# Redesigning a nanobody against an EscE/YscE/SsaE family co-chaperone

The starting design is a 121-residue nanobody (VHH) with no reliably predicted position on its target, so none of its contacts can be assigned. The target is a type III secretion system needle protein co-chaperone of the EscE/YscE/SsaE family, from Actinomycetes, or possibly one domain of it.

Target: MSLAELQQLLTAAVSGLADARAHSERATGLLGEARQALVDAQAKADPWLPSQYAQAVEGLDQLLVRLSTAEDLVSGYRARL

Starting design: QVQLVETGGGLVQPGGSLRLSCAASGFTFSNSYMGWARQVPGKGLEWVSYILRAGPAFYQDSVKGRFTISRDNAKSTVYLQMNSLKPEDTAVYYCATTRLSGNGGPEIDSWGQGTQVTVSS

This is the structural model for those sequences.
């Protein structure tokens, strides 16, 4: 594998990690919209939301942290070539 | 000991902009959800915005499209960019550490001394 081929693969990997991050951000936003819709549907009562909502948001946040770390590591390696 | 110090408040005309900053110390900032709450005269304390560790942000409906929360983990700082300010935005703004409740809504753990924002002609 040539250096140029390696750099091209690393560029594609960074792009893929950025895409995964963007999708995860979108999913987190949609969960927030869903929470607000459930709260609005229960107007004037103590809102009830399933515990799965908080778990999903926290899981997506953890995933986003890991994706950003991986993106930084791959970008850093590519920059040193 | 958690310390949160807000700056950037002041007097501004309707339609104007302000940027609030919150310097944080005494905890691992990058592991905390952060947010802004405000005390509006004649109303109770209300959430304005919060931001997760990785950057996803949430806003109350009355500020969506006008306010932007952001964070700089390297500087342990959270920001609130406030554009198109209205008289009803007049309040003391508090920076806060937050967590998600069992219902998924934001709950305040710690908060700062606040900074006054006044929007008046």
């Amino acid at each position: 594998m040539s250096l140029a081929e390696l750099q091209q693969l690393l560029t594609a990997a960074v792009s893929g990690l950025a895409d995964a991050r963007a999708h995860s951000e979108r999913a987190t936003g949609l969960l927030g919209e869903a929470r607000q819709a459930l709260v609005d549907a229960q107007a004037k009562a103590d809102p009830w939301l399933p515990s799965q909502y908080a778990q999903a948001v926290e899981g997506l946040d953890q995933l986003l942290v890991r994706l950003s770390t991986a993106e930084d590591l791959v970008s850093g390696y590519r920059a040193r070539l | 000991q958690v310390q949160l110090v807000e700056t950037g408040g002041g007097l501004v005309q309707p339609g104007g902009s302000l940027r609030l900053s919150c310097a944080a110390s005494g905890f691992t900032f990058s592991n905390s959800y952060m947010g802004w709450a405000r005390q509006v005269p004649g109303k109770g304390l209300e959430w304005v915005s919060y931001i997760l560790r990785a950057g996803p942000a949430f806003y109350q409906d009355s500020v969506k499209g006008r306010f932007t929360i952001s964070r700089d983990n390297a500087k342990s700082t959270v920001y609130l960019q406030m554009n198109s300010l209205k008289p009803e935005d007049t309040a003391v703004y508090y920076c806060a550490t937050t967590r998600l409740s069992g219902n998924g809504g934001p709950e305040i753990d710690s908060w700062g001394q606040g900074t006054q924002v006044t929007v008046s002609s």

All structures and binding effects here come from computed models of the complex, not from measurement. Each step alters the current lead, meaning the best design so far, and is compared with it. Residues are numbered sequentially along each chain, without an antibody numbering scheme.

## Step 1: N103->R

N103 lies in the nanobody's CDR3 loop and has no known partner. Replacing it with arginine is predicted to be harmless, but brings no gain. The long, positive side chain leaves the binding position unresolved, and the starting design remains the current lead.

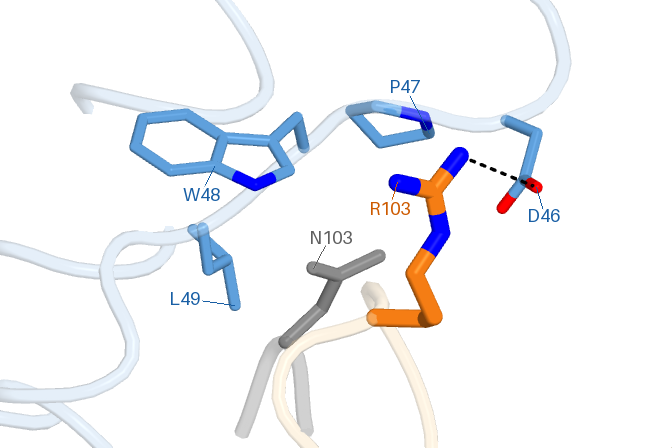
N103->R with target D46, P47, W48 and L49, showing the old side chain in gray, the new one in orange and target residues in blue. The close-ups each come from a single predicted structure, whose polar contacts are dashed; only those that persist from model to model count as bonds in the text.

## Step 2: L100->N and G102->S

Two unplaced CDR3 residues become small and polar. Predicted affinity is lower, and the pair is dropped. Neither version docks convincingly, so contacts cannot explain the decline.

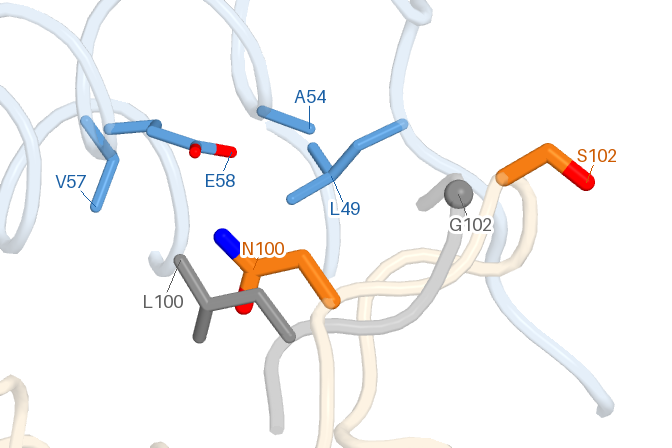
L100->N and G102->S with target L49, A54, V57 and E58.

## Step 3: G102->R and G104->S

Both CDR3 glycines, neither with an assigned contact, gain side chains. The calculation shows little preference either way. The complex is still undefined, and the current lead is unchanged.

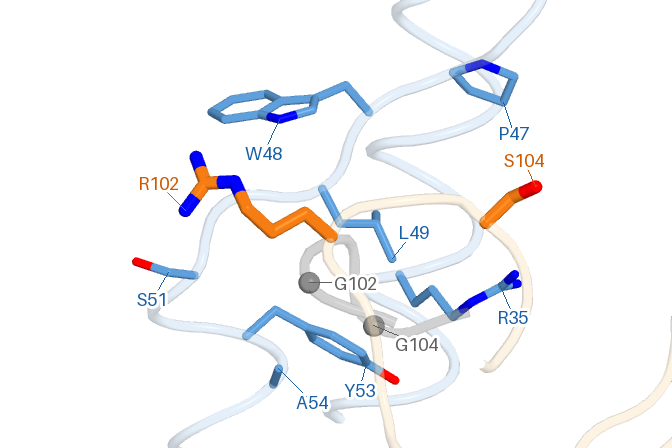
G102->R and G104->S with target R35, P47, L49 and S51.

## Step 4: F58->L

In CDR2, the nanobody's F58, also without a known partner, trades its aromatic ring for a branched aliphatic group. This is expected to hurt. With no dependable model of either complex, the cause is unclear, and phenylalanine stays.

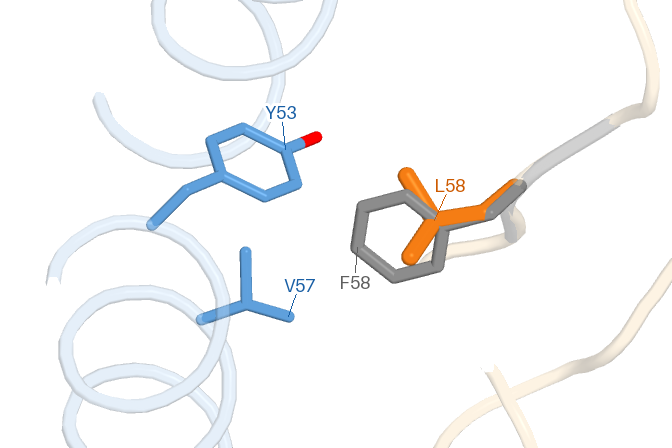
F58->L with target Y53 and V57, the old binder overlaid on the new pose.

## Step 5: L100->A and G105->S

This step shortens L100 and gives G105 a hydroxyl-bearing side chain, both in the unplaced CDR3. The combination is computed to be unfavorable and is set aside. It shares the loss of leucine with step 2, but each time a second substitution clouds the comparison.

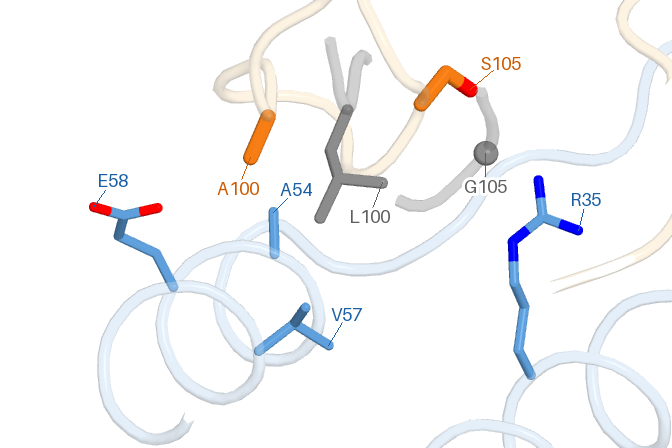
L100->A and G105->S with target R35, A54, V57 and E58.

## Step 6: N103->T

N103, still without a defined contact, becomes a β-branched polar residue. Predicted affinity is about the same, and no clear binding position emerges. Asparagine is retained.

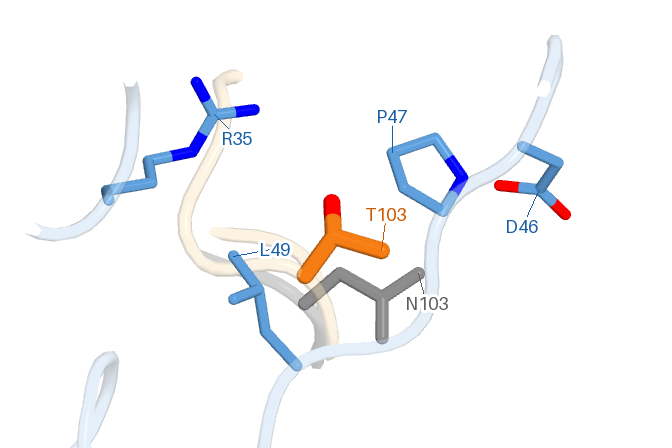
N103->T with target R35, D46, P47 and L49.

## Step 7: G102->T and G104->P

The unplaced glycines on either side of N103 become threonine and proline. Predicted affinity is much higher, and this design becomes the current lead.

The nanobody now has a well-defined position. Its T102 forms a backbone-to-backbone hydrogen bond with target L49 and rests against target S51, while its P104 lies against target V39 and P47. Glycine is very flexible, whereas threonine and especially proline restrict the backbone, so the pair may hold CDR3 in a shape that fits the target's P47–L49 loop. Step 3 suggests that merely adding side chains here is insufficient. Neither substitution can be credited alone.

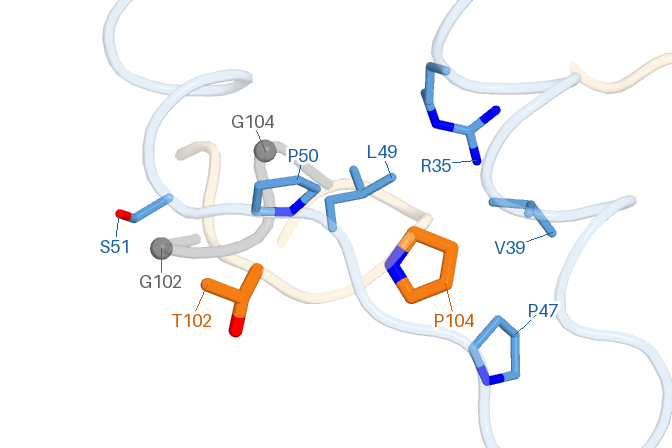
G102->T and G104->P with target V39, P47, L49 and S51, the old binder overlaid on the new pose.

## Step 8: L100->R

The nanobody's L100 sits against target V57 and E58, and arginine puts a positive charge there. The substitution is strongly disfavored by the calculation and is discarded. Although a salt bridge to E58 might seem possible, the model loses its defined binding position. The site probably needs compact nonpolar packing against valine and the carbon atoms of glutamate.

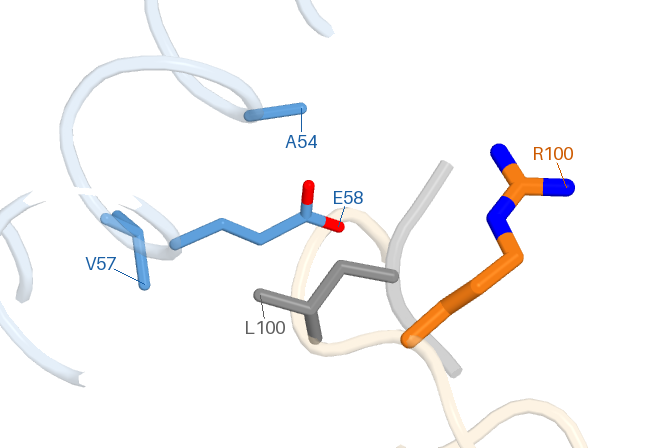
L100->R with target A54, V57 and E58.

## Step 9: N103->Y and P104->L

In CDR3, N103 only grazes target L49, while P104 contacts target V39 and P47. Enlarging both is predicted to be very harmful, so neither change is kept. No reliable complex remains. Leucine may release the backbone that proline restrained, or tyrosine may crowd the target loop.

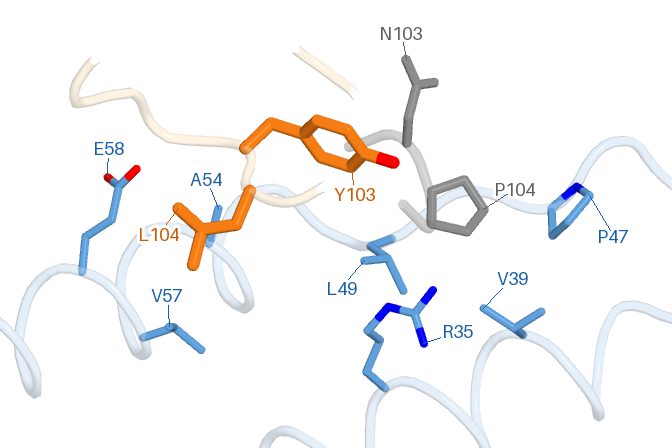
N103->Y and P104->L with target R35, V39, P47 and L49, overlaid on the earlier pose.

## Step 10: R53->L, P56->E and N103->G

In CDR2, R53 holds target D61 through a salt bridge and a backbone hydrogen bond, and P56 lies against target T28 and L64. N103 brushes target L49. With all three replaced, predicted affinity is far lower, and the current lead stands. The docking becomes uncertain, plausibly because the variant removes a charge pair, puts an acid on a largely nonpolar patch and loosens CDR3.

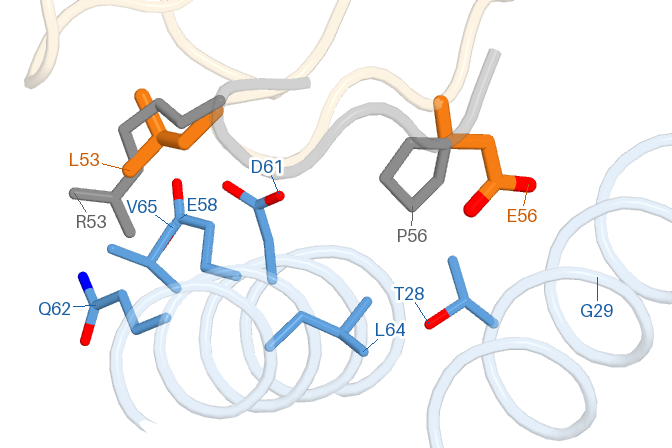
R53->L and P56->E with target T28, D61, L64 and V65.

## Step 11: R53->T

Here the nanobody's R53, with its salt bridge and backbone hydrogen bond to target D61, changes alone. Threonine is expected to help, and the variant becomes the current lead. T53 keeps the backbone bond and replaces the salt bridge with another hydrogen bond to D61. A short polar side chain can apparently satisfy this aspartate, perhaps with less loss of freedom than a flexible arginine.

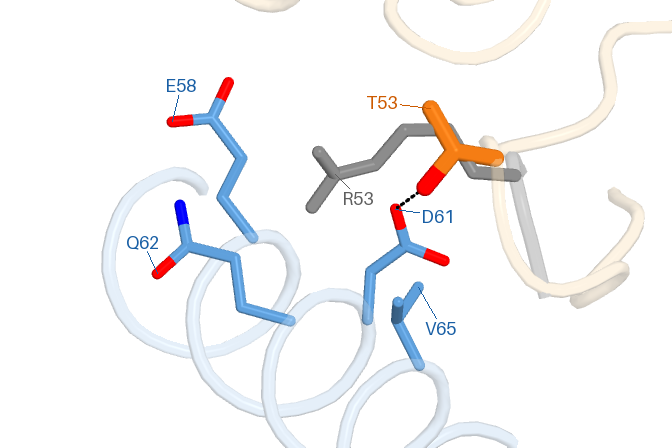
R53->T with target E58, D61, Q62 and V65.

## Step 12: A54->V, L100->P and P104->L

The nanobody's A54 makes a backbone hydrogen bond to target D61 and touches target L64. Its L100 meets target V57 and E58, and its P104 meets target V39 and P47. The triple substitution is computed to be highly unfavorable and is dropped. The binding position is no longer resolved. Valine may be too bulky at 54, and removing one CDR3 proline while adding another could reshape that loop.

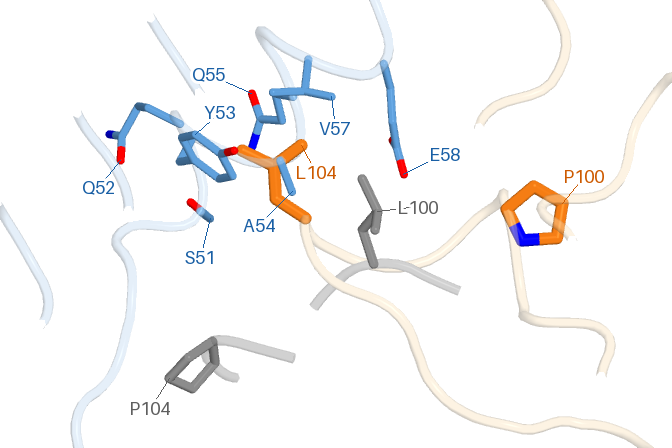
L100->P and P104->L with target S51, A54, V57 and E58, overlaid on the earlier pose.

## Step 13: T53->R, P56->F and F58->T

All three positions are in CDR2. T53 hydrogen-bonds to target D61, P56 contacts target T28 and L64, and F58 only skims target T28, G32, Y53 and V57. The set is favored by the calculation and carried forward as the current lead.

R53 restores the salt bridge, F56 rests on target T28, and T58 packs against target R35. Elsewhere, the nanobody's own D61, a framework residue, gains a hydrogen bond to target Q36 but approaches the like-charged target D40. L100 shifts from target V57 to target A54, keeping E58. These changes suggest that the nanobody settles slightly differently. Because threonine outperformed arginine in step 11, the gain may arise at 56 or 58, though the substitutions are not separated.

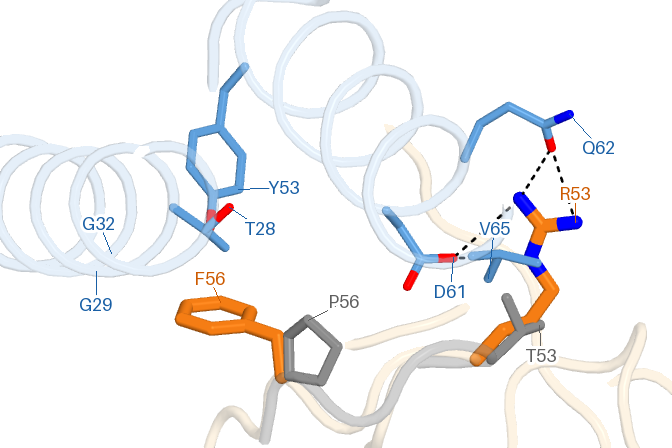
T53->R and P56->F with target T28, G32, Y53 and D61.

## Step 14: L52->N, A54->Y and T58->E

In CDR2, L52 leans on target D61, A54 contacts target D61 and L64, and T58 lies against target R35. Replacing all three is expected to hurt badly, and the current lead is kept. Glutamate could in principle pair with R35, but no credible complex forms in the model. Tyrosine may not fit where alanine brings the backbone close to the target helix, and losing leucine's packing could add to the cost.

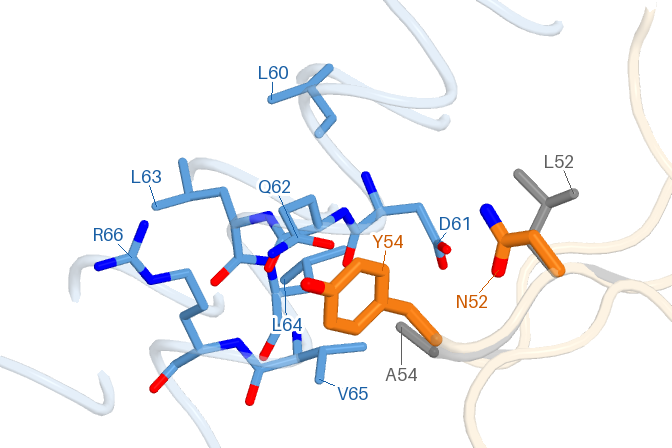
L52->N and A54->Y with target D61, L64 and V65, overlaid on the earlier pose.

## Step 15: L52->S, L100->I and T102->S

The nanobody's L52 touches target D61, its L100 touches target A54 and E58, and its T102 engages target L49 and S51. Predicted affinity is much lower after these substitutions, and they are not kept. The docking is again unresolved. Isoleucine only moves a branch and serine at 102 only removes a methyl group, so precise shape may matter, but shortening L52 could equally be responsible.

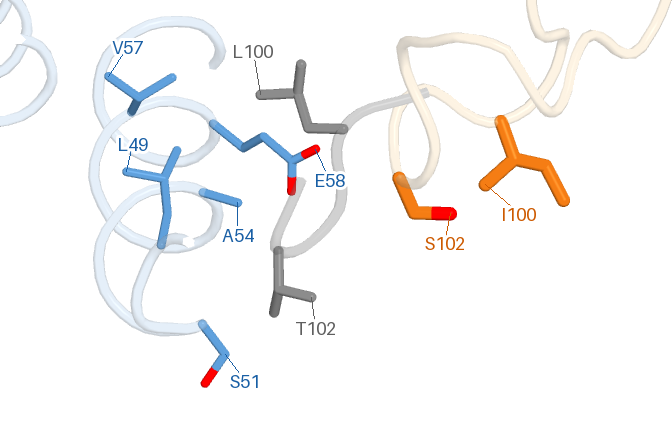
L100->I and T102->S with target L49, S51, A54 and E58, overlaid on the earlier pose.

## Step 16: F56->L

The nanobody's F56, which rests on target T28, becomes leucine. The change is predicted to be harmful, so phenylalanine stays. L56 touches both target T28 and L64, but the hydrogen bond from framework D61 to target Q36 disappears. The ring may support an orientation that benefits distant contacts, so reaching an extra neighbor need not improve the whole interface.

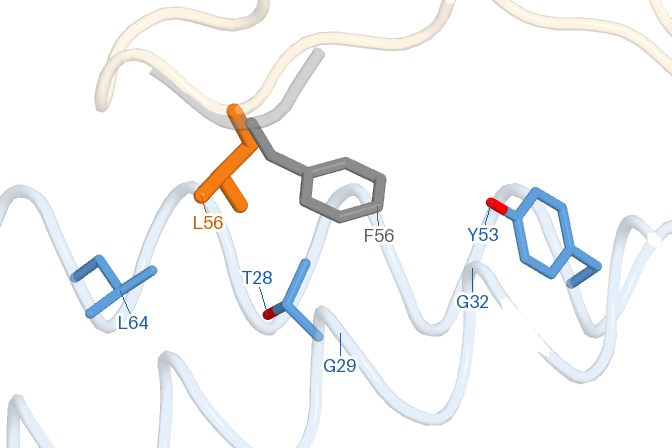
F56->L with target T28, G32, Y53 and L64.

## Step 17: L100->M, N103->D and P104->T

In CDR3, L100 contacts target A54 and E58, and N103 grazes target L49. P104 packs against target V39 and P47 and, in the current lead, also makes a backbone hydrogen bond to target R35. The calculation heavily disfavors this trio, which is dropped. As in steps 9 and 12, replacing P104 accompanies the loss of a defined complex. This fits a structural role for proline, although flexible methionine or the added charge could contribute.

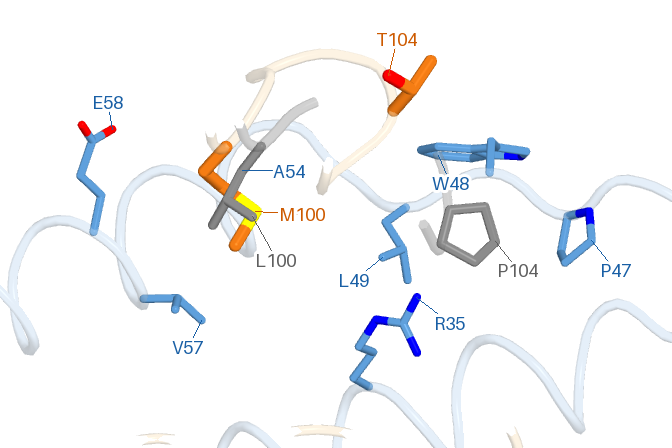
L100->M and P104->T with target R35, P47, A54 and E58.

## Step 18: R53->L

The nanobody's R53 again offers target D61 a salt bridge and a backbone hydrogen bond. Leucine is computed to be unfavorable and is not adopted. L53 keeps the backbone bond and packs against D61, but cannot give the carboxylate a polar side-chain partner, as arginine and threonine do. The complex stays defined, which suggests that the other substitutions contributed to the larger loss in step 10.

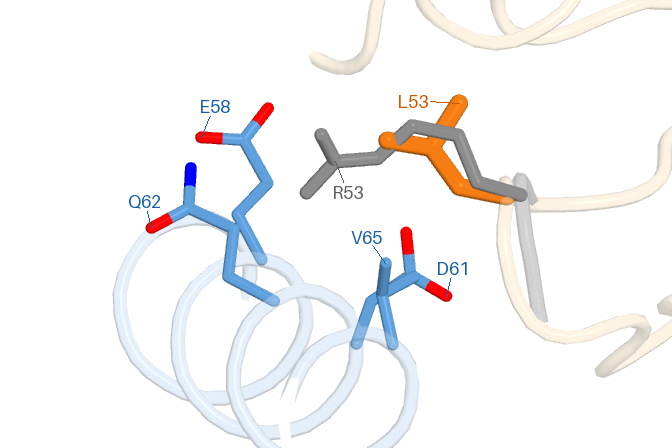
R53->L with target E58, D61, Q62 and V65.

## The final design and what the target favors

The best design is that of step 13, with much higher predicted affinity than the start and a confidently modelled interface. It carries P56->F, F58->T, G102->T and G104->P, and position 53 has returned to arginine.

Final design: QVQLVETGGGLVQPGGSLRLSCAASGFTFSNSYMGWARQVPGKGLEWVSYILRAGFATYQDSVKGRFTISRDNAKSTVYLQMNSLKPEDTAVYYCATTRLSTNPGPEIDSWGQGTQVTVSS

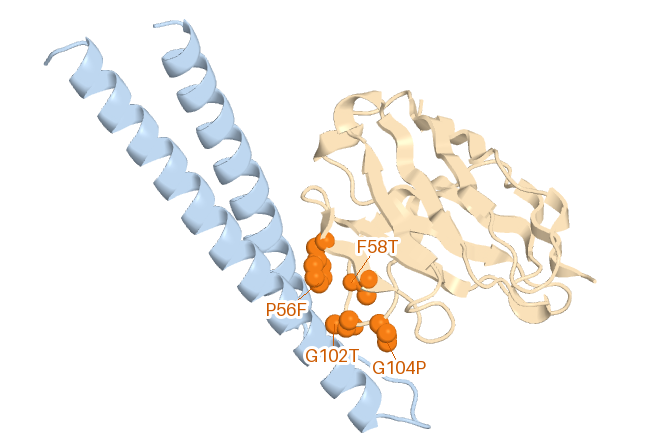
The final complex, with the target in pale blue, the nanobody in pale orange and side chains that differ from the start as orange spheres.

The predictions favor a restrained CDR3 against the target's loop and neighboring helices. T102 pairs its backbone with target L49, and P104 packs against target V39 and P47 while its backbone bonds to target R35. Position 100 appears to need leucine, beside target A54 and E58. Every variant replacing it fares worse, although only arginine is tested alone. Position 103 contributes little direct contact.

CDR2 centers on target D61, with L52 packing against it and the backbones of 53 and 54 bonding to it. The calculation prefers a hydrogen-bond donor at 53, either arginine or threonine, and phenylalanine over leucine at 56, beside target T28. Alanine at 54 and threonine at 58 suit the model, though the evidence comes only from combined substitutions. The nanobody's Y33 against target E58, and its framework D61 and K64 bonding to target Q36, complete the interface. Those two framework residues lie near like charges, target D40 and R35 respectively, and are untested.

The predictions argue against arginine at 100, leucine at 53 or 56 and, less certainly, against enlarging 54 or giving up L52 or P104. On this surface, close packing and backbone hydrogen bonds appear to be a better guide than placing an opposite charge beside each charged target residue.